Interviewer: What is the most distinctive residue of this site?

Designer: A helical glutamate that both antibody chains reach, in an acidic stretch of a 2Fe-2S ferredoxin-type domain-containing protein from Pseudobdellovibrionaceae. All structures and binding effects here are computed, not measured.

Interviewer: The target sequence is: MVSSKRLQIKGFFSALEITAGDNLLDTLNANNVGIYQSCGANGSCTTCRVFILKGLENCSPRTEIEAERADERGFEDNERLACQTQVFGDIEIEIVNLEIE

The starting antibody Fv is: VH: QVHLVQSGSELKKPGASVKVSCKASGYTFTKYYMKWVRQAPGQGLEWMGWILPRVAYPAYAQGFTGRFVFSLDTSVDTAFLEISSLKTEDTGIYYCATNIEIRPRGRRRRYGRQNVWGRGTLVTVSS VL: QSVLTQPPSASGTPGQSVNISCSGSSSNIGSNNVYWYQQLPGTAPKLLIYRSDVRASGVPDRFSGSKSDTSASLAISGLRSEDEADYYCATTYFSDGSWLFGGGTKLTVL

Structure prediction before any mutation:
Amino acid sequence: MVSSKRLQIKGFFSALEITAGDNLLDTLNANNVGIYQSCGANGSCTTCRVFILKGLENCSPRTEIEAERADERGFEDNERLACQTQVFGDIEIEIVNLEIE
Amino acid sequence: QVHLVQSGSELKKPGASVKVSCKASGYTFTKYYMKWVRQAPGQGLEWMGWILPRVAYPAYAQGFTGRFVFSLDTSVDTAFLEISSLKTEDTGIYYCATNIEIRPRGRRRRYGRQNVWGRGTLVTVSS
Amino acid sequence: QSVLTQPPSASGTPGQSVNISCSGSSSNIGSNNVYWYQQLPGTAPKLLIYRSDVRASGVPDRFSGSKSDTSASLAISGLRSEDEADYYCATTYFSDGSWLFGGGTKLTVL
């Protein structure tokens, strides 16, 4: 059963589609949204950082990698690493390190 | 006090099924991954995967995508591992585990984490 | 590349120091934190070290972890008979929260 969800990016005109359980960074990459990911999306850096403006309850909990980064860097509760985040419902995000091509 | 209480040992024959339970207490069950780890006799720890209780969404490691099913009952904060068509190679101890976020009362930016394991459930499959 | 290699065994006498190595690759240990678990005979694993070098609560300071490049090491100083256990390094993989365990090292004291 596939359940399509809406991913709204602040500053974008149209929402993207995301399937429940999909990885947020993978979805952004698949839709050619330029987001920095200097560590190759393994969670060792913070360049894929986003803020979940709406729908944080629809995101997976932080992974251990992300939780350690969040502790080291003092992340806010809604400040997530896209590479460590799965999405299960509608969300709206702000991309910190957006790169437009 | 965070606890994961697992069901007792199981003795099964090849071809049967088993369902191991893992009852959580002391934290918000739906907020954290529930993880499953296997350990065959005399062997190391083997990652099986996780389930996310809020949405009942499982993920399975390679090699565990067939006969292994993670499930749960959030009304009693319990996760389950079901293994069908048991083989002798399935003999081992099956652990549930979680990592929970601990926040001190008041304002703090840092998150503490607590790693919690169940005591394991021995499943023996023999003719 | 996704395999963490540990020596299958290690030994020491009480009072000595021992190091248990964990070798990986740039895609796991090289990019991520390392965790160490102790498994005493007949018990569940217990987290010893997280973030590569931080002791978990209640872990004596004679246990220490380090990481350099694509390798990690668990050091146990002032070895005691109760340290006889299996030790596993671990790291987690990108994106889906999967974990990778080393093969384990059986530490014999004496």

Numbering is sequential along each chain, with H: for heavy, L: for light and no prefix for the target. That glutamate is E64. What does L:F94G do in CDR-L3?

Designer: Predicted affinity rises. The phenylalanine rests against A41 and N42; glycine gives that up and hydrogen-bonds to Q84 through its backbone. H:Y33 also gains a hydrogen bond to the P61 backbone. Removing the ring may let the loop settle against this polar patch. This mutant becomes the running best.

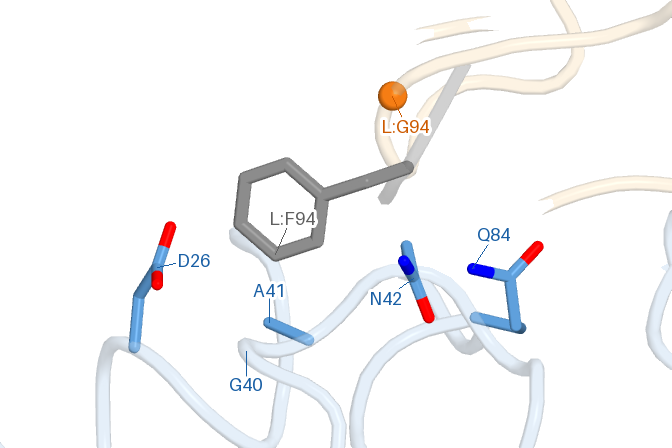
L:F94G near A41, N42 and Q84, with the old side chain gray, the new one orange and target residues blue. Each close-up shows one of several predicted models, with close polar atoms joined by dashes; the text goes by what most predictions agree on, which may be fewer bonds.

Interviewer: What about H:R113L, L:Y93D and L:S95N together?

Designer: The modelled interaction gets much weaker, and no reliable pose emerges. Leucine cannot keep the salt bridge from H:R113 to E64, a plausible cost. However, L:Y93 grazes I65 and L:S95 skims the patch around Q84, so their substitutions could matter too.

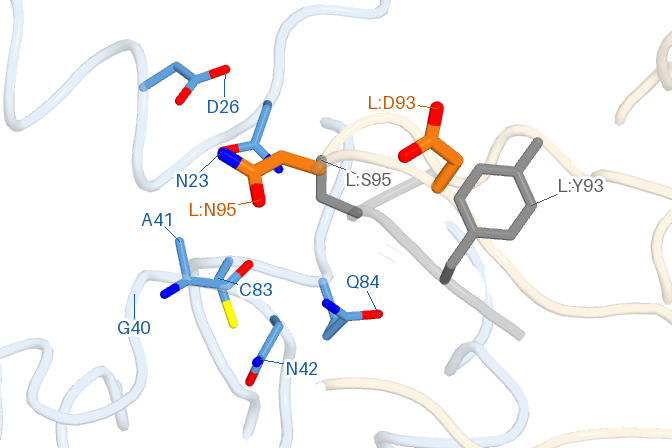
L:S95N and L:Y93D near N23, A41, C83 and Q84.

Interviewer: And H:L52F with H:Y111H?

Designer: Predicted affinity is lower. In CDR-H2, phenylalanine keeps leucine's contacts with S60, P61 and F88 and adds C59. In CDR-H3, histidine keeps the backbone hydrogen bond to D71 but loses tyrosine's bond to D77. The H:Y33 and L:G94 hydrogen bonds also go, as does L:T92 packing on I65. The larger ring may shift the fit, though neither substitution is isolated.

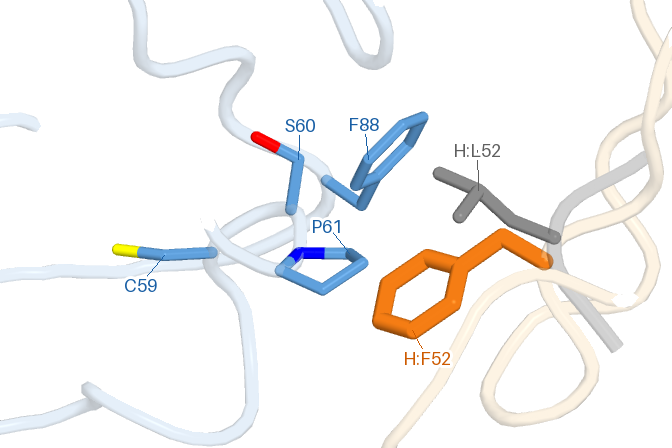
H:L52F beside C59, S60, P61 and F88.

Interviewer: How does H:Y32V fare in CDR-H1?

Designer: Predicted affinity is essentially unchanged. Tyrosine and valine both only brush P61, so the ring seems to contribute little. The running best stays.

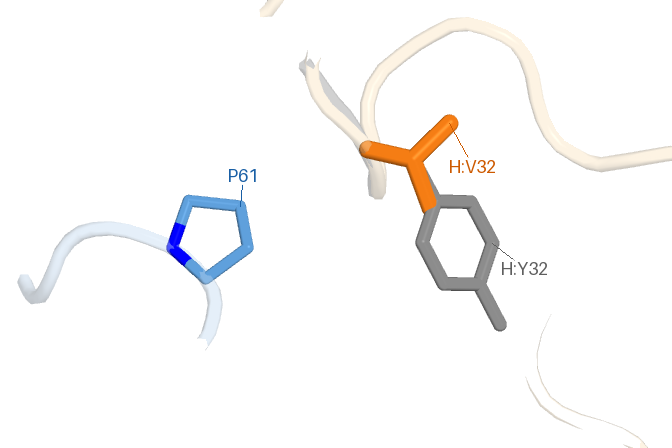
H:Y32V beside P61.

Interviewer: What happens with H:Y111V alone?

Designer: The modelled interaction stays about as strong. Valine merely grazes D71, giving up the hydrogen bonds to D71 and D77, and L:G94 loses its bond to Q84. Those bonds appear dispensable, perhaps because water can satisfy the same groups. The substitution is not kept.

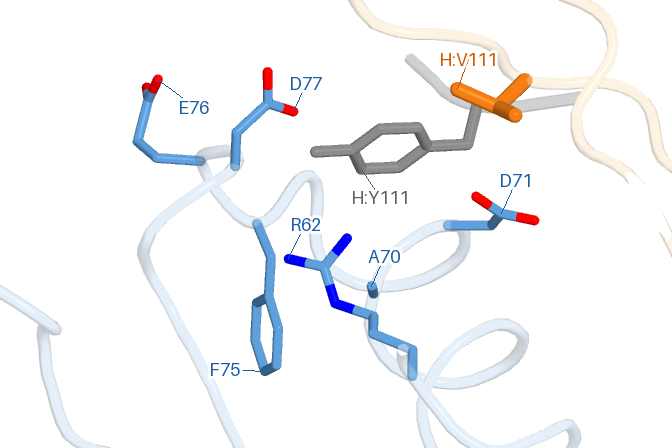
H:Y111V near D71, F75 and D77.

Interviewer: Suppose H:Y57D, H:E101R and H:Y111L come together?

Designer: That mutant is expected to be a far weaker binder, with no dependable placement. H:Y57 lies against G21 and F88, where aspartate would put a charge against a nonpolar surface. Arginine at H:101 could repel R62, which the glutamate lightly touches. Since H:111 tolerates valine, I suspect those substitutions more than the leucine.

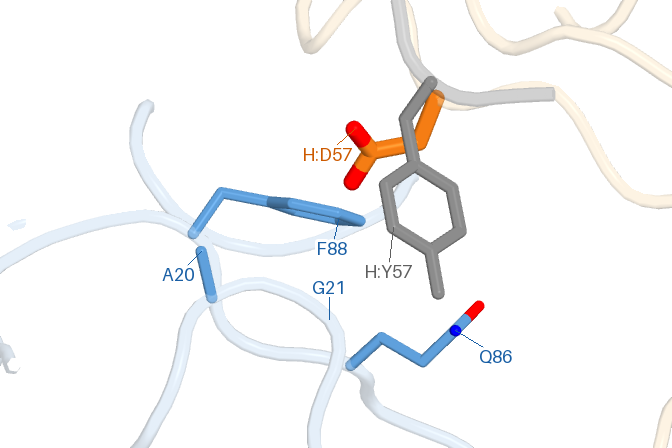
H:Y57D near G21 and F88, with the mutant laid onto the earlier design's pose.

Interviewer: What does L:R51K do in CDR-L2?

Designer: Predicted affinity holds about level. Lysine lies against E68 as arginine does, while the salt bridge moves from E72 to D71. The L:T92 contact with I65 and the L:G94 bond to Q84 drop out. Either long, positive side chain seems to suit these acids; the running best keeps arginine.

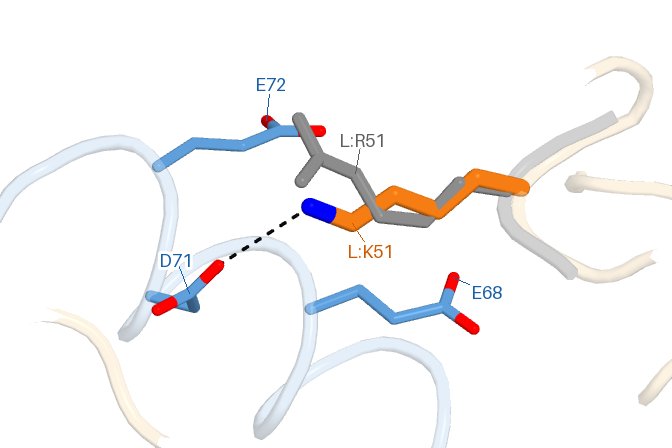
L:R51K among E68, D71 and E72.

Interviewer: How about H:V55T, H:R103H and L:W99F?

Designer: Predicted affinity falls sharply, and the pose becomes uncertain. H:V55 sits against F88, H:R103 forms a salt bridge with D77, and L:W99 covers E64. The replacements are respectively more polar, mostly uncharged and smaller, so any could contribute.

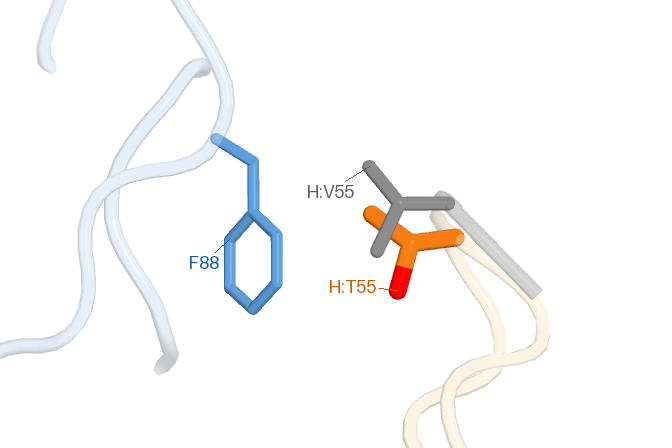
H:V55T beside F88.

Interviewer: And H:K31P with L:R51S?

Designer: The pair is expected to reduce affinity. Proline, like lysine, scarcely reaches P61. Serine hydrogen-bonds to E68 but gives up arginine's packing there and its salt bridge to E72. L:S31 gains a backbone bond to N42, while the H:Y33 and L:G94 bonds and L:T92 packing disappear. The lost charge is a likely cause, although proline could also strain CDR-H1.

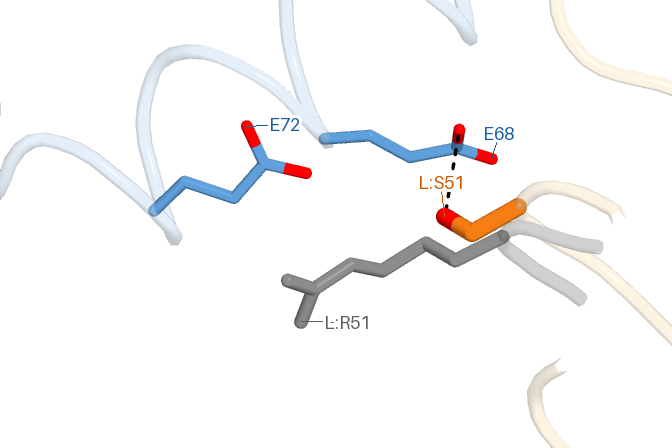
L:R51S near E68 and E72.

Interviewer: What comes of H:E101D, L:Y93W and L:S95D?

Designer: Predicted affinity is far lower, with no trustworthy pose. The original residues make only glancing contacts: H:E101 with R62, L:Y93 with I65, and L:S95 with N23, A41, C83 and Q84. Those contacts don't explain so large a loss; crowding or altered loop shape might.

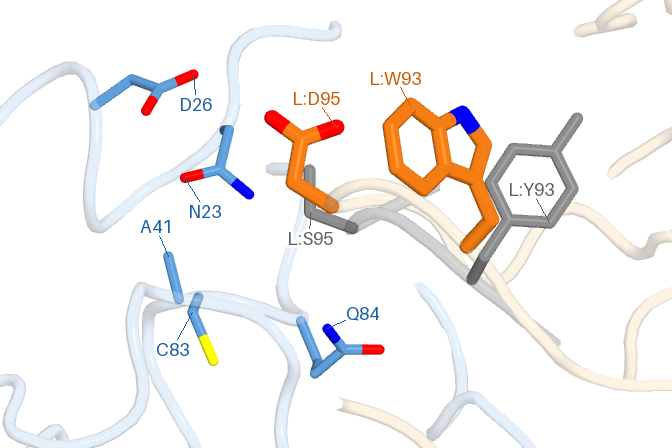
L:S95D and L:Y93W near N23, A41, C83 and Q84.

Interviewer: What about H:N99S with L:G97N?

Designer: The modelled interaction gets stronger. Serine keeps asparagine's hydrogen bond to E64 without pressing against it, and L:Y35 now packs on that glutamate. At L:97, asparagine rests on T63, which glycine hardly reaches. A better fit around T63 and E64 may explain the gain, and both substitutions enter the running best.

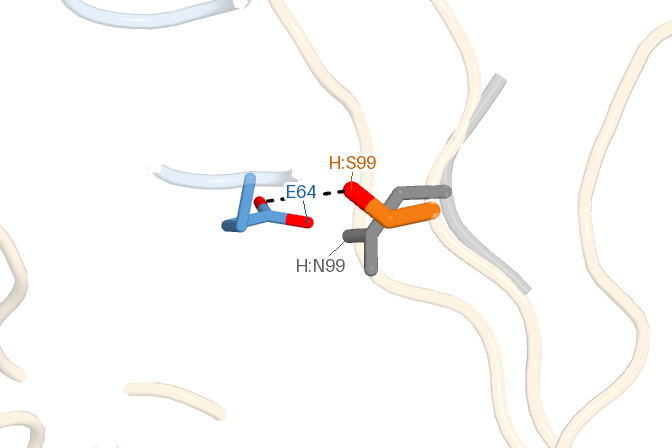
H:N99S beside E64.

Interviewer: How do L:G94H and L:S95L fare?

Designer: This mutant is expected to be a much weaker binder. Glycine only brushes Q84 in the current running best, whereas histidine makes a backbone hydrogen bond to it and leans on N42. Leucine, however, loses serine's light contacts, and L:Y35 leaves E64. This tip of CDR-L3 may have little room for bulk, whatever contacts a larger residue adds.

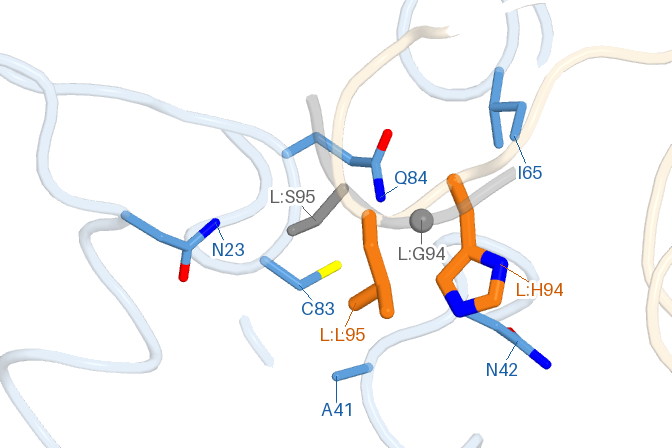
L:G94H and L:S95L near A41, N42 and Q84.

Interviewer: And H:R54Y with L:W99R?

Designer: Predicted affinity falls steeply, leaving no credible pose. H:R54 lies along E57 and hydrogen-bonds to its backbone, while L:W99 packs on E64. Arginine might seem a natural partner for E64, but it cannot reproduce tryptophan's broad, rigid face. This mutant cannot separate the two effects.

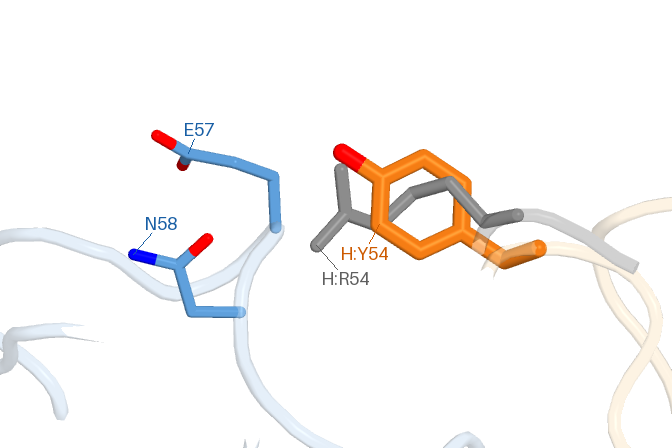
H:R54Y near E57 and N58.

Interviewer: What do H:R110T, H:Y111D and L:S31G do?

Designer: Together they are expected to enhance affinity. Threonine hydrogen-bonds to D71, whose backbone the arginine engages. Aspartate loses tyrosine's bonds to D71 and D77 and puts a like charge near D71, normally a liability. However, H:G112 gains a backbone bond to D71, and H:R109 settles against G74, bonding to its backbone. L:31 trades a faint contact with N42 for one with S44. A rearranged CDR-H3 may outweigh the repulsion, and all three substitutions join the running best.

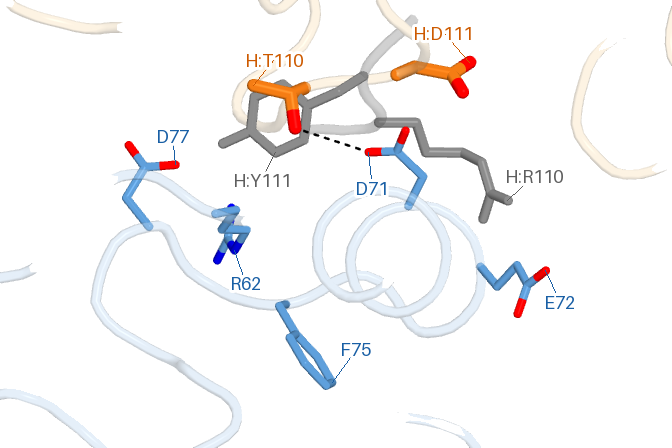
H:Y111D and H:R110T near D71, E72, F75 and D77.

Interviewer: What about H:R54Y by itself?

Designer: Predicted affinity is lower. Tyrosine keeps the bond to the E57 backbone and adds packing on E57 and a hydrogen bond to N58, but H:L52 loses contact with S60. Losing a positive charge near E57, or displacing CDR-H2, may cost more than the new contacts repay. The milder loss suggests that L:W99R contributes to the earlier one, although the backgrounds differ.

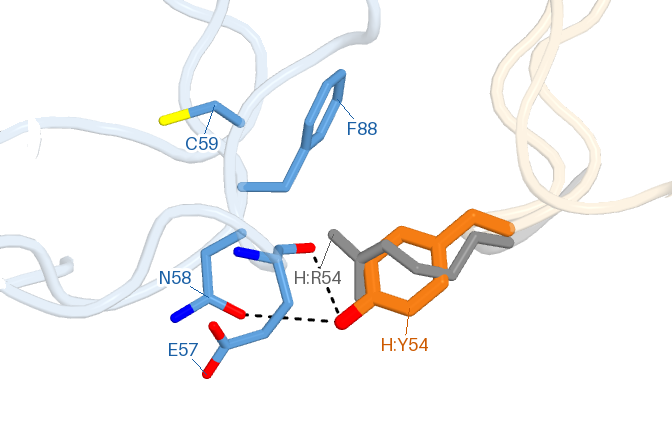
H:R54Y near E57, N58 and F88.

Interviewer: Which design comes out best overall?

Designer: The one carrying L:F94G, H:N99S, L:G97N, H:R110T, H:Y111D and L:S31G. Its modelled interface is confident, and its predicted affinity is far higher than at the start.

Its sequence is: VH: QVHLVQSGSELKKPGASVKVSCKASGYTFTKYYMKWVRQAPGQGLEWMGWILPRVAYPAYAQGFTGRFVFSLDTSVDTAFLEISSLKTEDTGIYYCATSIEIRPRGRRRTDGRQNVWGRGTLVTVSS VL: QSVLTQPPSASGTPGQSVNISCSGSSSNIGGNNVYWYQQLPGTAPKLLIYRSDVRASGVPDRFSGSKSDTSASLAISGLRSEDEADYYCATTYGSDNSWLFGGGTKLTVL

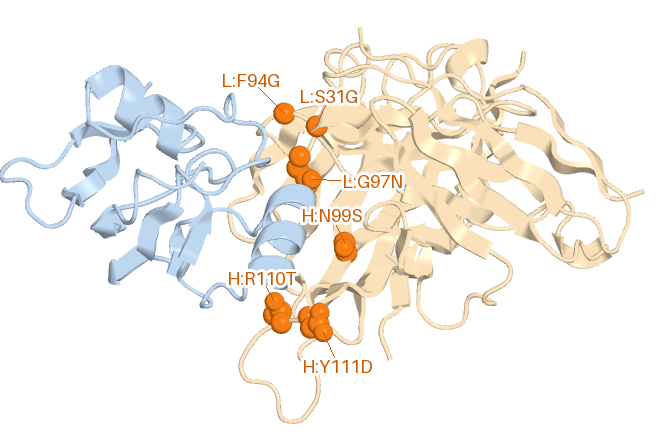
The final complex, with the target pale blue, the binder pale orange and side chains that differ from the start as orange spheres.

Interviewer: So what does this target want from a binder?

Designer: The predictions favor positive charges facing its acids: H:R113 at E64, H:R103 at D77, H:R109 at E76, arginine or lysine at L:51 near E68 and D71, and H:R54 beside E57. Around E64, they favor a small hydrogen-bonding residue at H:99 and aromatic cover from L:Y35 and L:W99, with L:N97 against T63 and L:N33 bonding to E68. P61 and F88 take nonpolar contact from H:Y33, H:L52, H:V55 and H:Y57. Near Q84, glycine at L:94 and serine at L:95 fare best, while H:32 and H:111 tolerate change.

The predictions argue against bulk at the CDR-L3 tip, added polarity against F88 and removing salt bridges, although that evidence comes from combined substitutions. Extra contacts alone do not ensure higher predicted affinity.